The target is a DUF1934 domain-containing protein from Paenibacillus, and the sequence used here may be just one domain of it. The binding site is formed mostly by beta strands, with a few adjoining loops, and mixes aliphatic and aromatic side chains with polar and charged ones.

Target sequence: MSVWSPVKLQIHSVADGEKVNQQVVGEALRKGNALYIRYVEEEQLPGSEPIRNTVKITDHSVKLIRHGGVESEQTFEQGKRLPGFYRSPYSSFALSTDTKELSLSLSNLSGKISFSYDLYVFEEQSGQLSISIEIQEDQ

The starting design is a 68-residue helical minibinder: MELEEMKREFLDFMKERGSKDYDKIKELFEKSPDSAVEEALKIFMPTKNSINALEMAFVVVFLLKKQQ

Computed backbone of the complex, before any changes:
Amino acid sequence: MSVWSPVKLQIHSVADGEKVNQQVVGEALRKGNALYIRYVEEEQLPGSEPIRNTVKITDHSVKLIRHGGVESEQTFEQGKRLPGFYRSPYSSFALSTDTKELSLSLSNLSGKISFSYDLYVFEEQSGQLSISIEIQEDQ
Amino acid sequence: MELEEMKREFLDFMKERGSKDYDKIKELFEKSPDSAVEEALKIFMPTKNSINALEMAFVVVFLLKKQQ
Repeated sequence: MSVWSPVKLQIHSVADGEKVNQQVVGEALRKGNALYIRYVEEEQLPGSEPIRNTVKITDHSVKLIRHGGVESEQTFEQGKRLPGFYRSPYSSFALSTDTKELSLSLSNLSGKISFSYDLYVFEEQSGQLSISIEIQEDQ
Repeated sequence: MELEEMKREFLDFMKERGSKDYDKIKELFEKSPDSAVEEALKIFMPTKNSINALEMAFVVVFLLKKQQ
């Protein structure tokens, strides 16, 4: 029987030397060959729905899935440019991510994932980003 | 949310992250049509406190540069 366990997440995003650091509480579950992490971001604008985030981590990939206030999916696999999308009440567009580095260091429900990528919007490279997520099981 | 408030929030977001492009972004806002600025900023605002906030902020800048 699979049970979601509470985790603390430290999320670091970097682009062109600019940084965003976030600390959130969420849940993690191992099912099949994947580690799933989920957490909720409260409404970003008055009256909008919260954004429900799922991170699916396999041996060779990370998939970021967002539902609610926005809809989006992005997949990261080292050395591959993979399609994704972003959709909000105001905008909808395709984007793709060309993953340059993917590093996974996980044990059970804890550890660190990191990935760096080139972002493409309308078939043009719009930027380079790195994301890391440190996951700590909350005992 | 009104356009001027969105501009202020976006600039504050970039300033808090230590962006060296703060003045350049203000210039992009001034040089671009209000409708283009509003459309671009509406990409960022729904995710301003999200994991992808920085990514969407750079999409905004990218789109406004294309207007030039």

All structures and binding effects described here come from computation rather than measurement. In the starting model, the binder's fourth helix lies against the target's strands, and further contacts come from its first and third helices and from loops. Each round changes the best design so far and is compared with it.

Round 1 changes binder Lys42 to Arg and Leu63 to Asp, and modeling suggests that the binder loses much of its affinity. Lys42, in the third helix, originally rests against target Tyr90, and Leu63, in the fourth, against target Phe122. The variant cannot be placed on the target with confidence. A carboxylate is a poor partner for a phenyl ring, making Asp63 the likelier culprit, but the two effects cannot be separated. Neither change is kept.

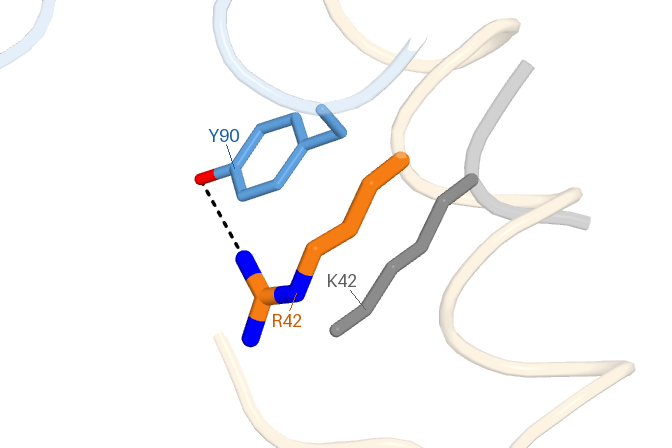
Binder Lys42 to Arg beside target Tyr90, with the old side chain in gray, the new one in orange and the target in blue. In every panel, a dashed line is a polar contact in that particular model; the text follows the consensus of the predictions, so the two can differ.

In round 2, the predicted consequence of changing binder Met45 to Trp is greatly weakened binding. Methionine at this third-helix position touches target Leu45, and tryptophan reaches target Gln44 as well. In the following binder loop, however, Pro46 moves from target Tyr90 to Val70, and Thr47 leaves target Val70 and Tyr86. The bulky indole may displace the loop, although similar shifts also occur in tolerated variants. Met45 stays.

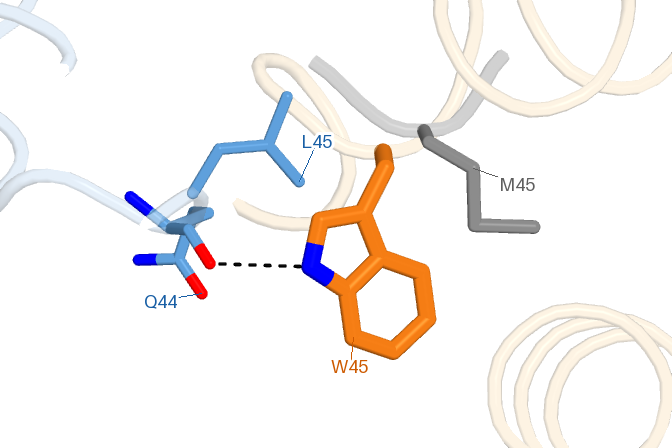
Binder Met45 to Trp, with target Gln44 and Leu45.

Changing binder Arg17 to Glu in round 3 pushes predicted binding essentially nowhere. Arginine extends from the first helix to lie against target Val20, whereas glutamate only grazes target Glu18 and Lys19. Since both the lost packing and the reversed charge are tolerated, this position probably contributes little. The change is not adopted.

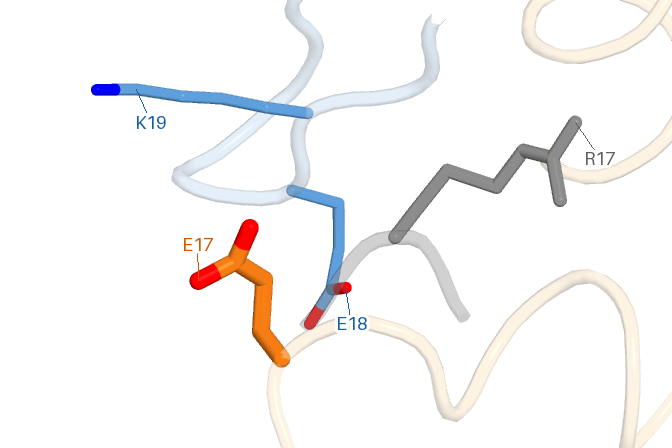
Binder Arg17 to Glu near target Glu18 and Lys19, with the old binder superimposed on the new pose.

For round 4, modeling suggests that, upon changing Ile43 to Tyr, the binder loses a great deal of affinity. This third-helix isoleucine sits against target Tyr86 and Phe93 and has a backbone hydrogen bond with Tyr86. Tyrosine keeps that bond and the Phe93 contact, but packs against target Ser91 instead of Tyr86. Its long, flat ring seems to fit the two aromatic residues less well than a compact, branched side chain. Ile43 is retained.

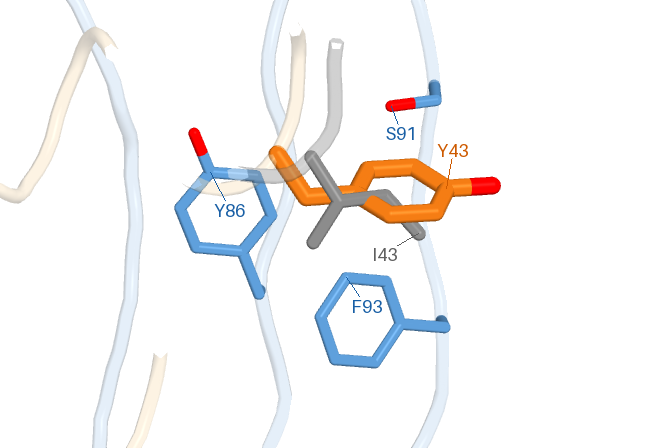
Binder Ile43 to Tyr, with target Tyr86, Ser91 and Phe93.

Round 5 changes binder Ser19 to Gly and Ile43 to Val, and the computed consequence is roughly preserved binding. Ser19, in a loop, touches and hydrogen-bonds to target Glu18, and glycine still bonds to it through the backbone. Valine keeps isoleucine's contacts with target Tyr86 and Phe93, plausibly because both side chains branch at the beta carbon. The pair is not carried forward.

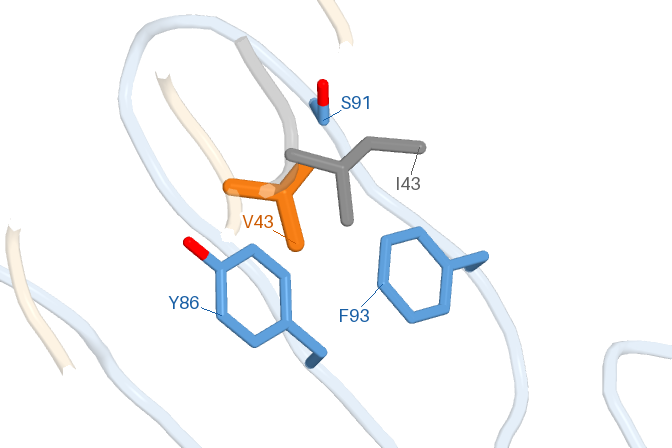
Binder Ile43 to Val, with target Tyr86, Ser91 and Phe93.

In round 6, changing binder Lys66 to Asn pushes predicted binding sharply downward. Lysine, near the end of the fourth helix, forms a salt bridge with target Glu124. Asparagine is shorter and neutral and scarcely reaches that carboxylate, so loss of the charge pair is the likely explanation. Lys66 stays.

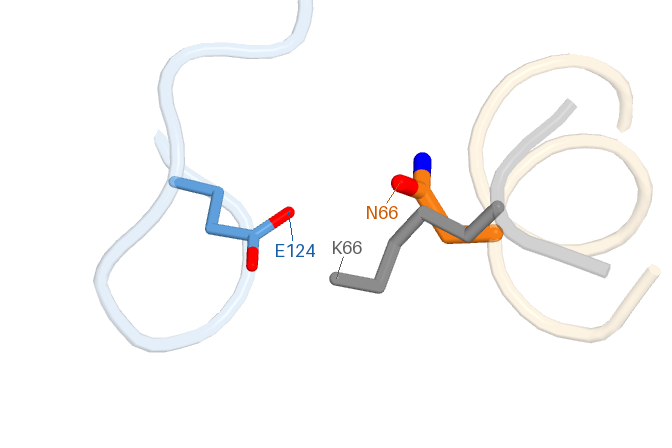
Binder Lys66 to Asn, with target Glu124.

Round 7 changes binder Ile43 to Met and Lys48 to Ile, and the model suggests that the binder loses affinity. Methionine preserves the contacts with target Tyr86 and Phe93, and loop residue 48 only brushes target Gln44 in either form. These contacts do not explain the loss. Removing the beta branch at 43 could matter, as could placing a hydrophobic group where it finds little to pack against. Both changes are discarded.

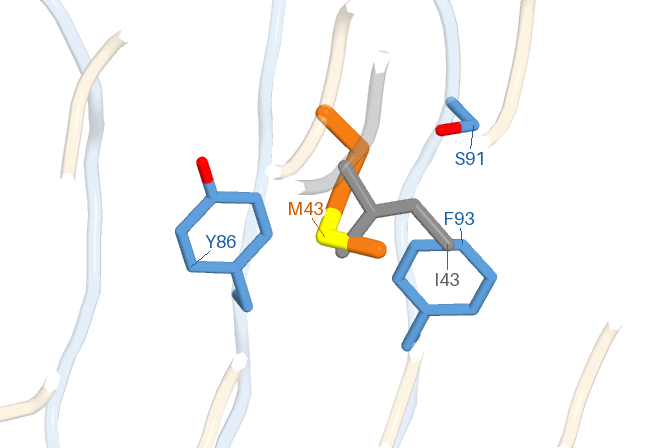
Binder Ile43 to Met, with target Tyr86, Ser91 and Phe93.

In round 8, the expected consequence of changing binder Ile51 to Met is strengthened binding. From the loop before the fourth helix, isoleucine touches target Ile11 and makes backbone hydrogen bonds with target Ser13 and Glu41. Methionine keeps these and also reaches target Tyr39, Leu64 and Ile133. Its longer, flexible chain appears to enter a hydrophobic pocket that isoleucine leaves partly empty. This variant becomes the best design so far.

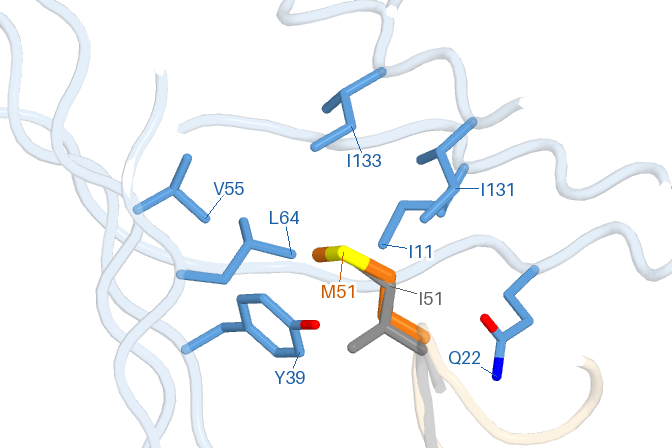
Binder Ile51 to Met, with target Ile11, Tyr39, Leu64, Ile133 and nearby residues.

Changing binder Glu55 to Asp in round 9 pushes modeled binding downward. This fourth-helix glutamate hydrogen-bonds to target Gln74 and Tyr117 while lying against target Tyr117, Leu119 and Leu129. Aspartate, one methylene shorter, keeps the hydrogen bonds but loses Leu129, and binder Met51 loses its backbone bond with target Glu41. The length of the side chain thus seems to matter even when its charge is unchanged. Glu55 is retained.

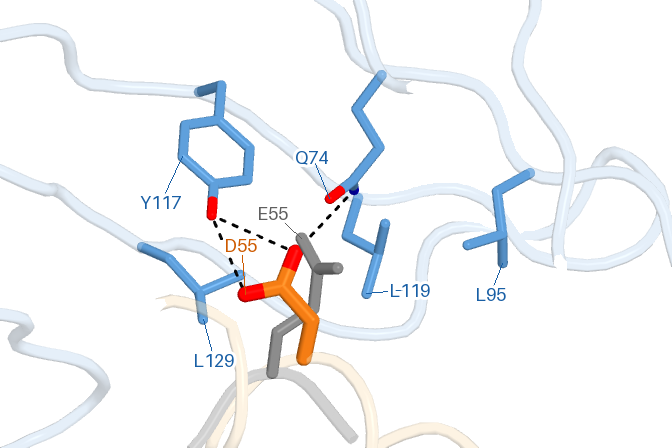
Binder Glu55 to Asp, with target Gln74, Leu95, Tyr117, Leu119 and Leu129.

For round 10, modeling suggests that, upon changing Leu54 to Gln, the binder loses much of its affinity. Leucine projects from the fourth helix across target Ser13, Val14, Ala15, Glu18 and Val20. Glutamine packs against only Ala15 and Val20, and hydrogen-bonds to the Glu18 backbone. Binder Phe13 also loses contact with target Val20. The new bond apparently does not repay the lost packing and the cost of desolvating an amide. Leu54 stays.

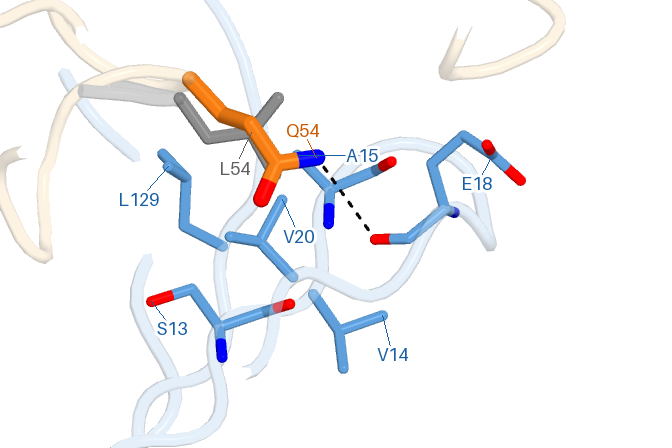
Binder Leu54 to Gln, with target Ser13, Val14, Ala15, Glu18, Val20 and Leu129.

Round 11 changes binder Gly18 to Gln, with the predicted consequence that binding is about the same. Neither residue makes a steady contact with the target from this loop. A salt bridge appears nearby between binder Lys20 and target Asp16 but brings no evident benefit, and the change is not kept.

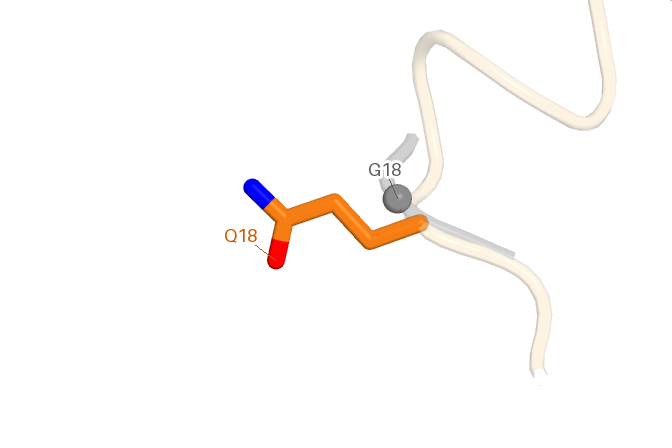
Binder Gly18 to Gln, with no target residue close enough to be drawn.

In round 12, changing binder Phe13 to Met pushes computed binding downward. The phenyl ring in the first helix rests on target Val20, whereas methionine finds no lasting contact. Binder Lys48 and Ser50 also lose hydrogen bonds with target Gln44. A rigid ring may cover the valine more reliably than a flexible chain can. Phe13 is retained.

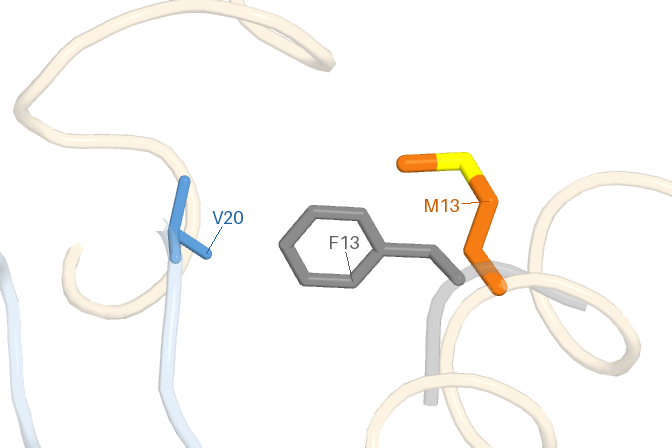
Binder Phe13 to Met, with target Val20.

Round 13 changes binder Leu54 to Tyr, and modeling suggests a large loss of affinity. Tyrosine touches the same target residues as leucine and adds a hydrogen bond to target Glu18, so its own contacts do not explain the result. As with glutamine at this position, though, binder Phe13 separates from target Val20. Leucine may have the size and nonpolar character needed to share this patch with Phe13. The change is discarded.

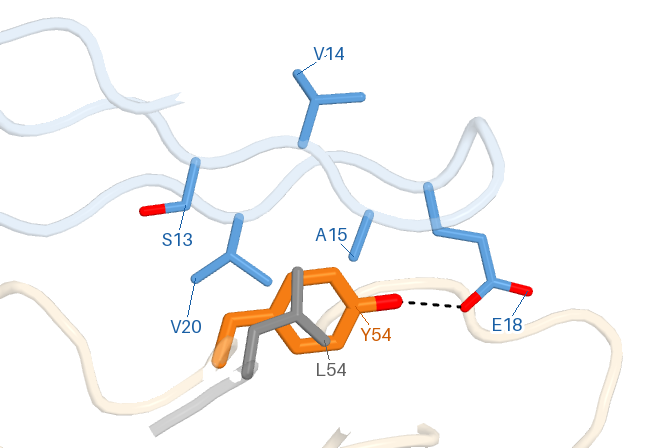
Binder Leu54 to Tyr, with target Ser13, Val14, Ala15, Glu18 and Val20.

In round 14, the modeled consequence of changing binder Phe62 to Gln is weakened binding. The ring, late in the fourth helix, lies across target Val121, Glu124 and Ser126. Glutamine still touches Val121 and Ser126 but exchanges packing against Glu124 for a hydrogen bond. A broad nonpolar face probably serves this surface better than an extra polar link. Phe62 stays.

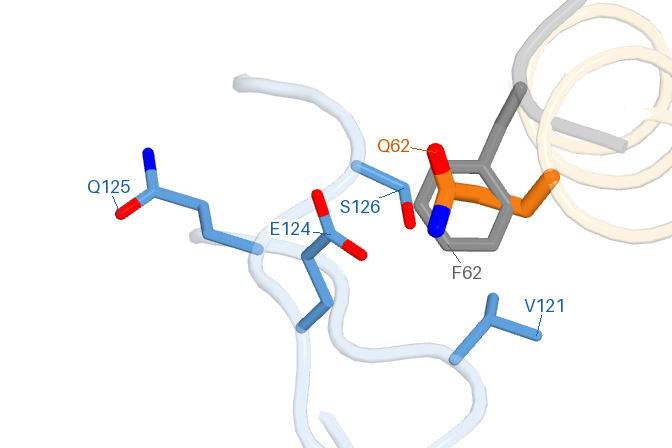
Binder Phe62 to Gln, with target Val121, Glu124, Gln125 and Ser126.

Changing binder Leu54 to Met and Glu55 to Tyr in round 15 drives predicted binding far downward. No reliable bound arrangement emerges, so the new contacts are unknown. The pair alters both the leucine that covers target Ala15 and Val20 and the carboxylate that bonds to target Gln74 and Tyr117. A bulky tyrosine may not fit where glutamate does, but either change could be responsible, and neither is kept.

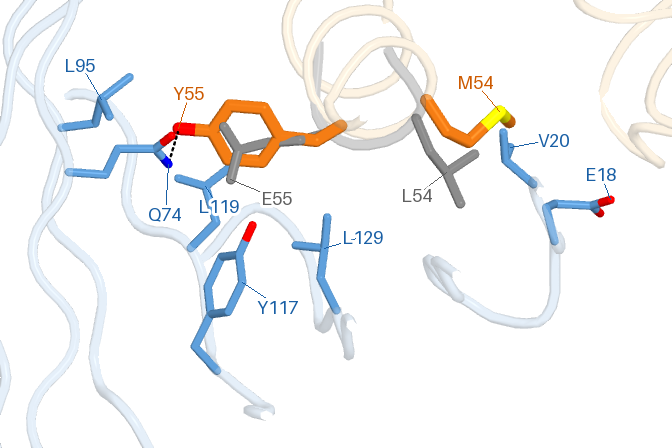
Binder Leu54 to Met and Glu55 to Tyr, with target Glu18, Val20, Gln74, Tyr117 and nearby leucines.

For round 16, modeling suggests that, upon changing Asn52 to Tyr, the binder gains affinity. Asparagine, at the start of the fourth helix, hydrogen-bonds to target Arg66. Tyrosine instead packs against Arg66 and target Leu64, while neighboring binder Met51 gains contact with target Ile131. Aromatic rings pair well with both arginine and leucine, and this wider packing plausibly outweighs the lost bond. Tyr52 joins Met51 in the best design so far.

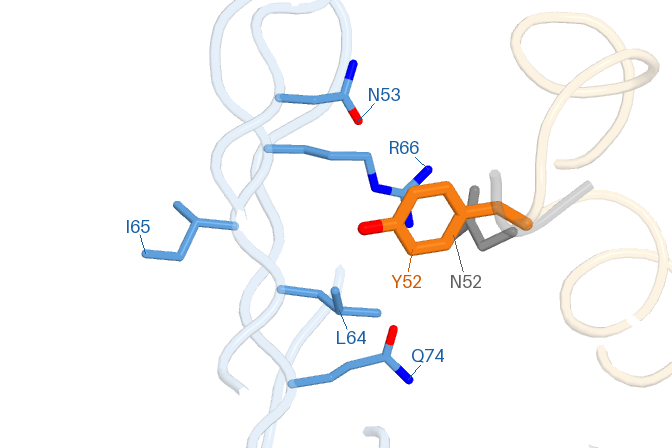
Binder Asn52 to Tyr, with target Asn53, Leu64, Ile65, Arg66 and Gln74.

Round 17 changes binder Ile43 to Leu, and the predicted consequence is much weaker binding. Isoleucine now touches target Tyr86, Ser91 and Phe93. Leucine loses Ser91 but restores a backbone hydrogen bond with Tyr86 that lapses in round 16, differences that hardly account for so large an effect. Taken with the tyrosine, methionine and valine variants, the result points to a preference for beta branching. Ile43 is retained.

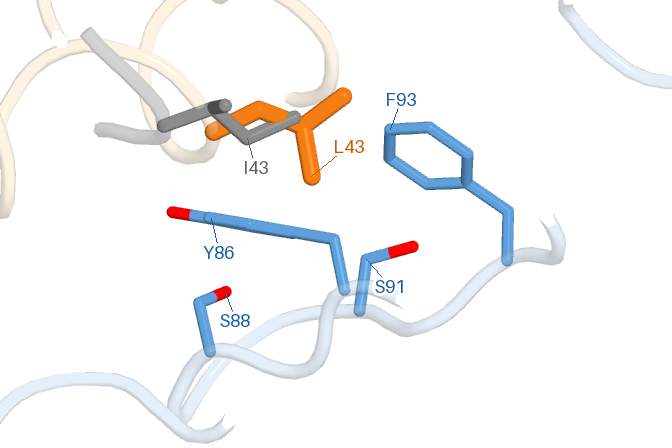
Binder Ile43 to Leu, with target Tyr86, Ser88, Ser91 and Phe93.

In round 18, changing binder Ala53 to Ser and Phe58 to Ser pushes predicted binding upward. Both lie in the fourth helix, and residue 53 only skims target Val20 before and after. Phe58 packs against target Ala15, Ser126, Gly127 and Leu129, whereas serine hardly reaches the target. Elsewhere, binder Ile43 regains its backbone bond with target Tyr86, and binder Pro46 meets target Ser88 and Tyr90, although binder Tyr52 leaves target Leu64. Removing the ring may let the binder settle differently, but neither change can be credited alone. Both are carried forward.

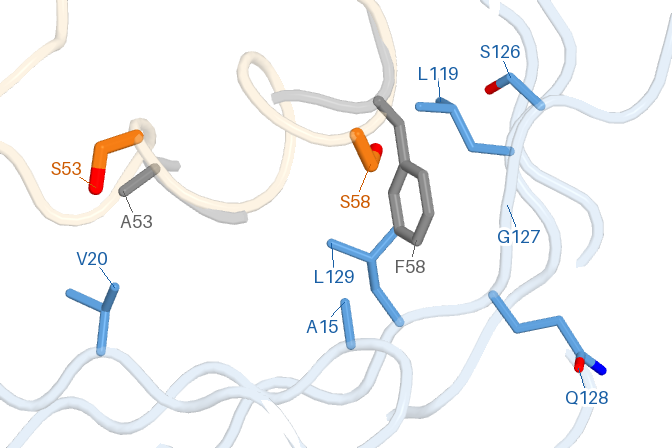
Binder Ala53 to Ser and Phe58 to Ser, with target Ala15, Val20, Leu119 and Ser126 through Leu129.

Round 19 changes binder Thr47 to Ser, and modeling suggests that the binder retains about the same affinity. The loop threonine makes only glancing contact with target Gln44, Val70 and Tyr86. Serine gains a hydrogen bond to target Arg66, but binder Met45 leaves target Leu45, and binder Pro46 shifts from target Ser88 and Tyr90 to Val70. The gains and losses may cancel, and Thr47 stays.

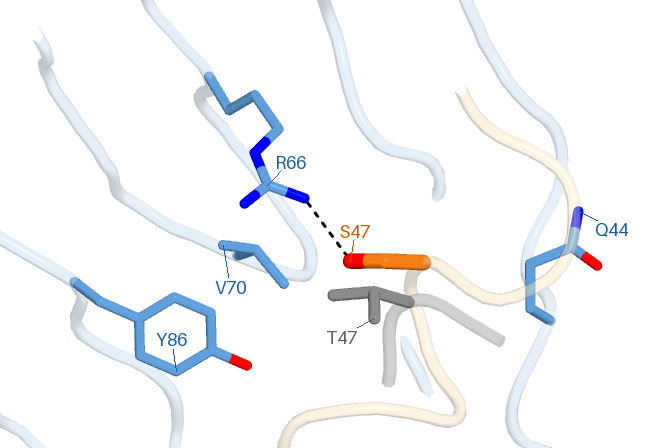
Binder Thr47 to Ser, with target Gln44, Arg66, Val70 and Tyr86.

The best design overall is that of round 18, which is predicted to bind far better than the starting design and has a confidently modeled interface. It carries Ile51 to Met, Asn52 to Tyr, Ala53 to Ser and Phe58 to Ser.

Final sequence: MELEEMKREFLDFMKERGSKDYDKIKELFEKSPDSAVEEALKIFMPTKNSMYSLEMASVVVFLLKKQQ

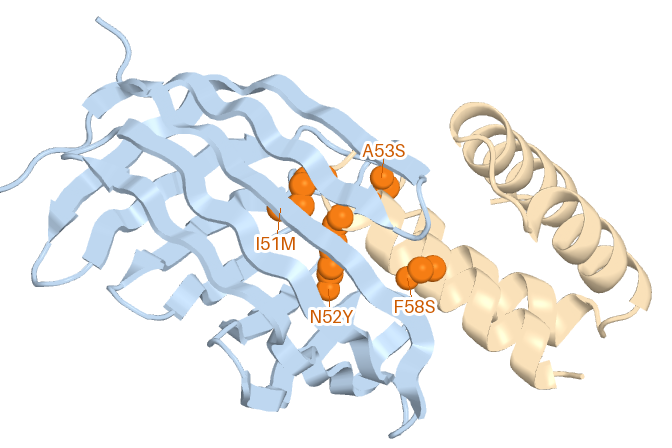
The final complex, with the target in pale blue, the binder in pale orange and the side chains that differ from the start as orange spheres.

Against this target, the predictions favor an interface centered on the binder's fourth helix and the loop leading into it. Binder position 51 benefits from a long, flexible hydrophobic side chain near target Ile11, although its wider pocket contacts do not persist in the final model. Position 52 favors tyrosine, which in that model lies against target Arg66 and Tyr86 and hydrogen-bonds to target Ser72. Position 54 favors leucine over the patch around target Ala15 and Val20, and position 55 favors the full reach of glutamate toward target Gln74 and Tyr117.

Around this center, the predictions favor a beta-branched residue at binder position 43 against target Tyr86 and Phe93, phenylalanines at binder positions 13 and 62, and a lysine at 66 paired with target Glu124. Serines at binder positions 53 and 58 are favored as a pair, while 17, 18 and 47 tolerate the changes tried. The predictions argue against tryptophan at 45, against Arg42 combined with Asp63, against shortening the charged side chains at 55 and 66, and against replacing the nonpolar residues at 54 and 62 with ones that offer an extra hydrogen bond.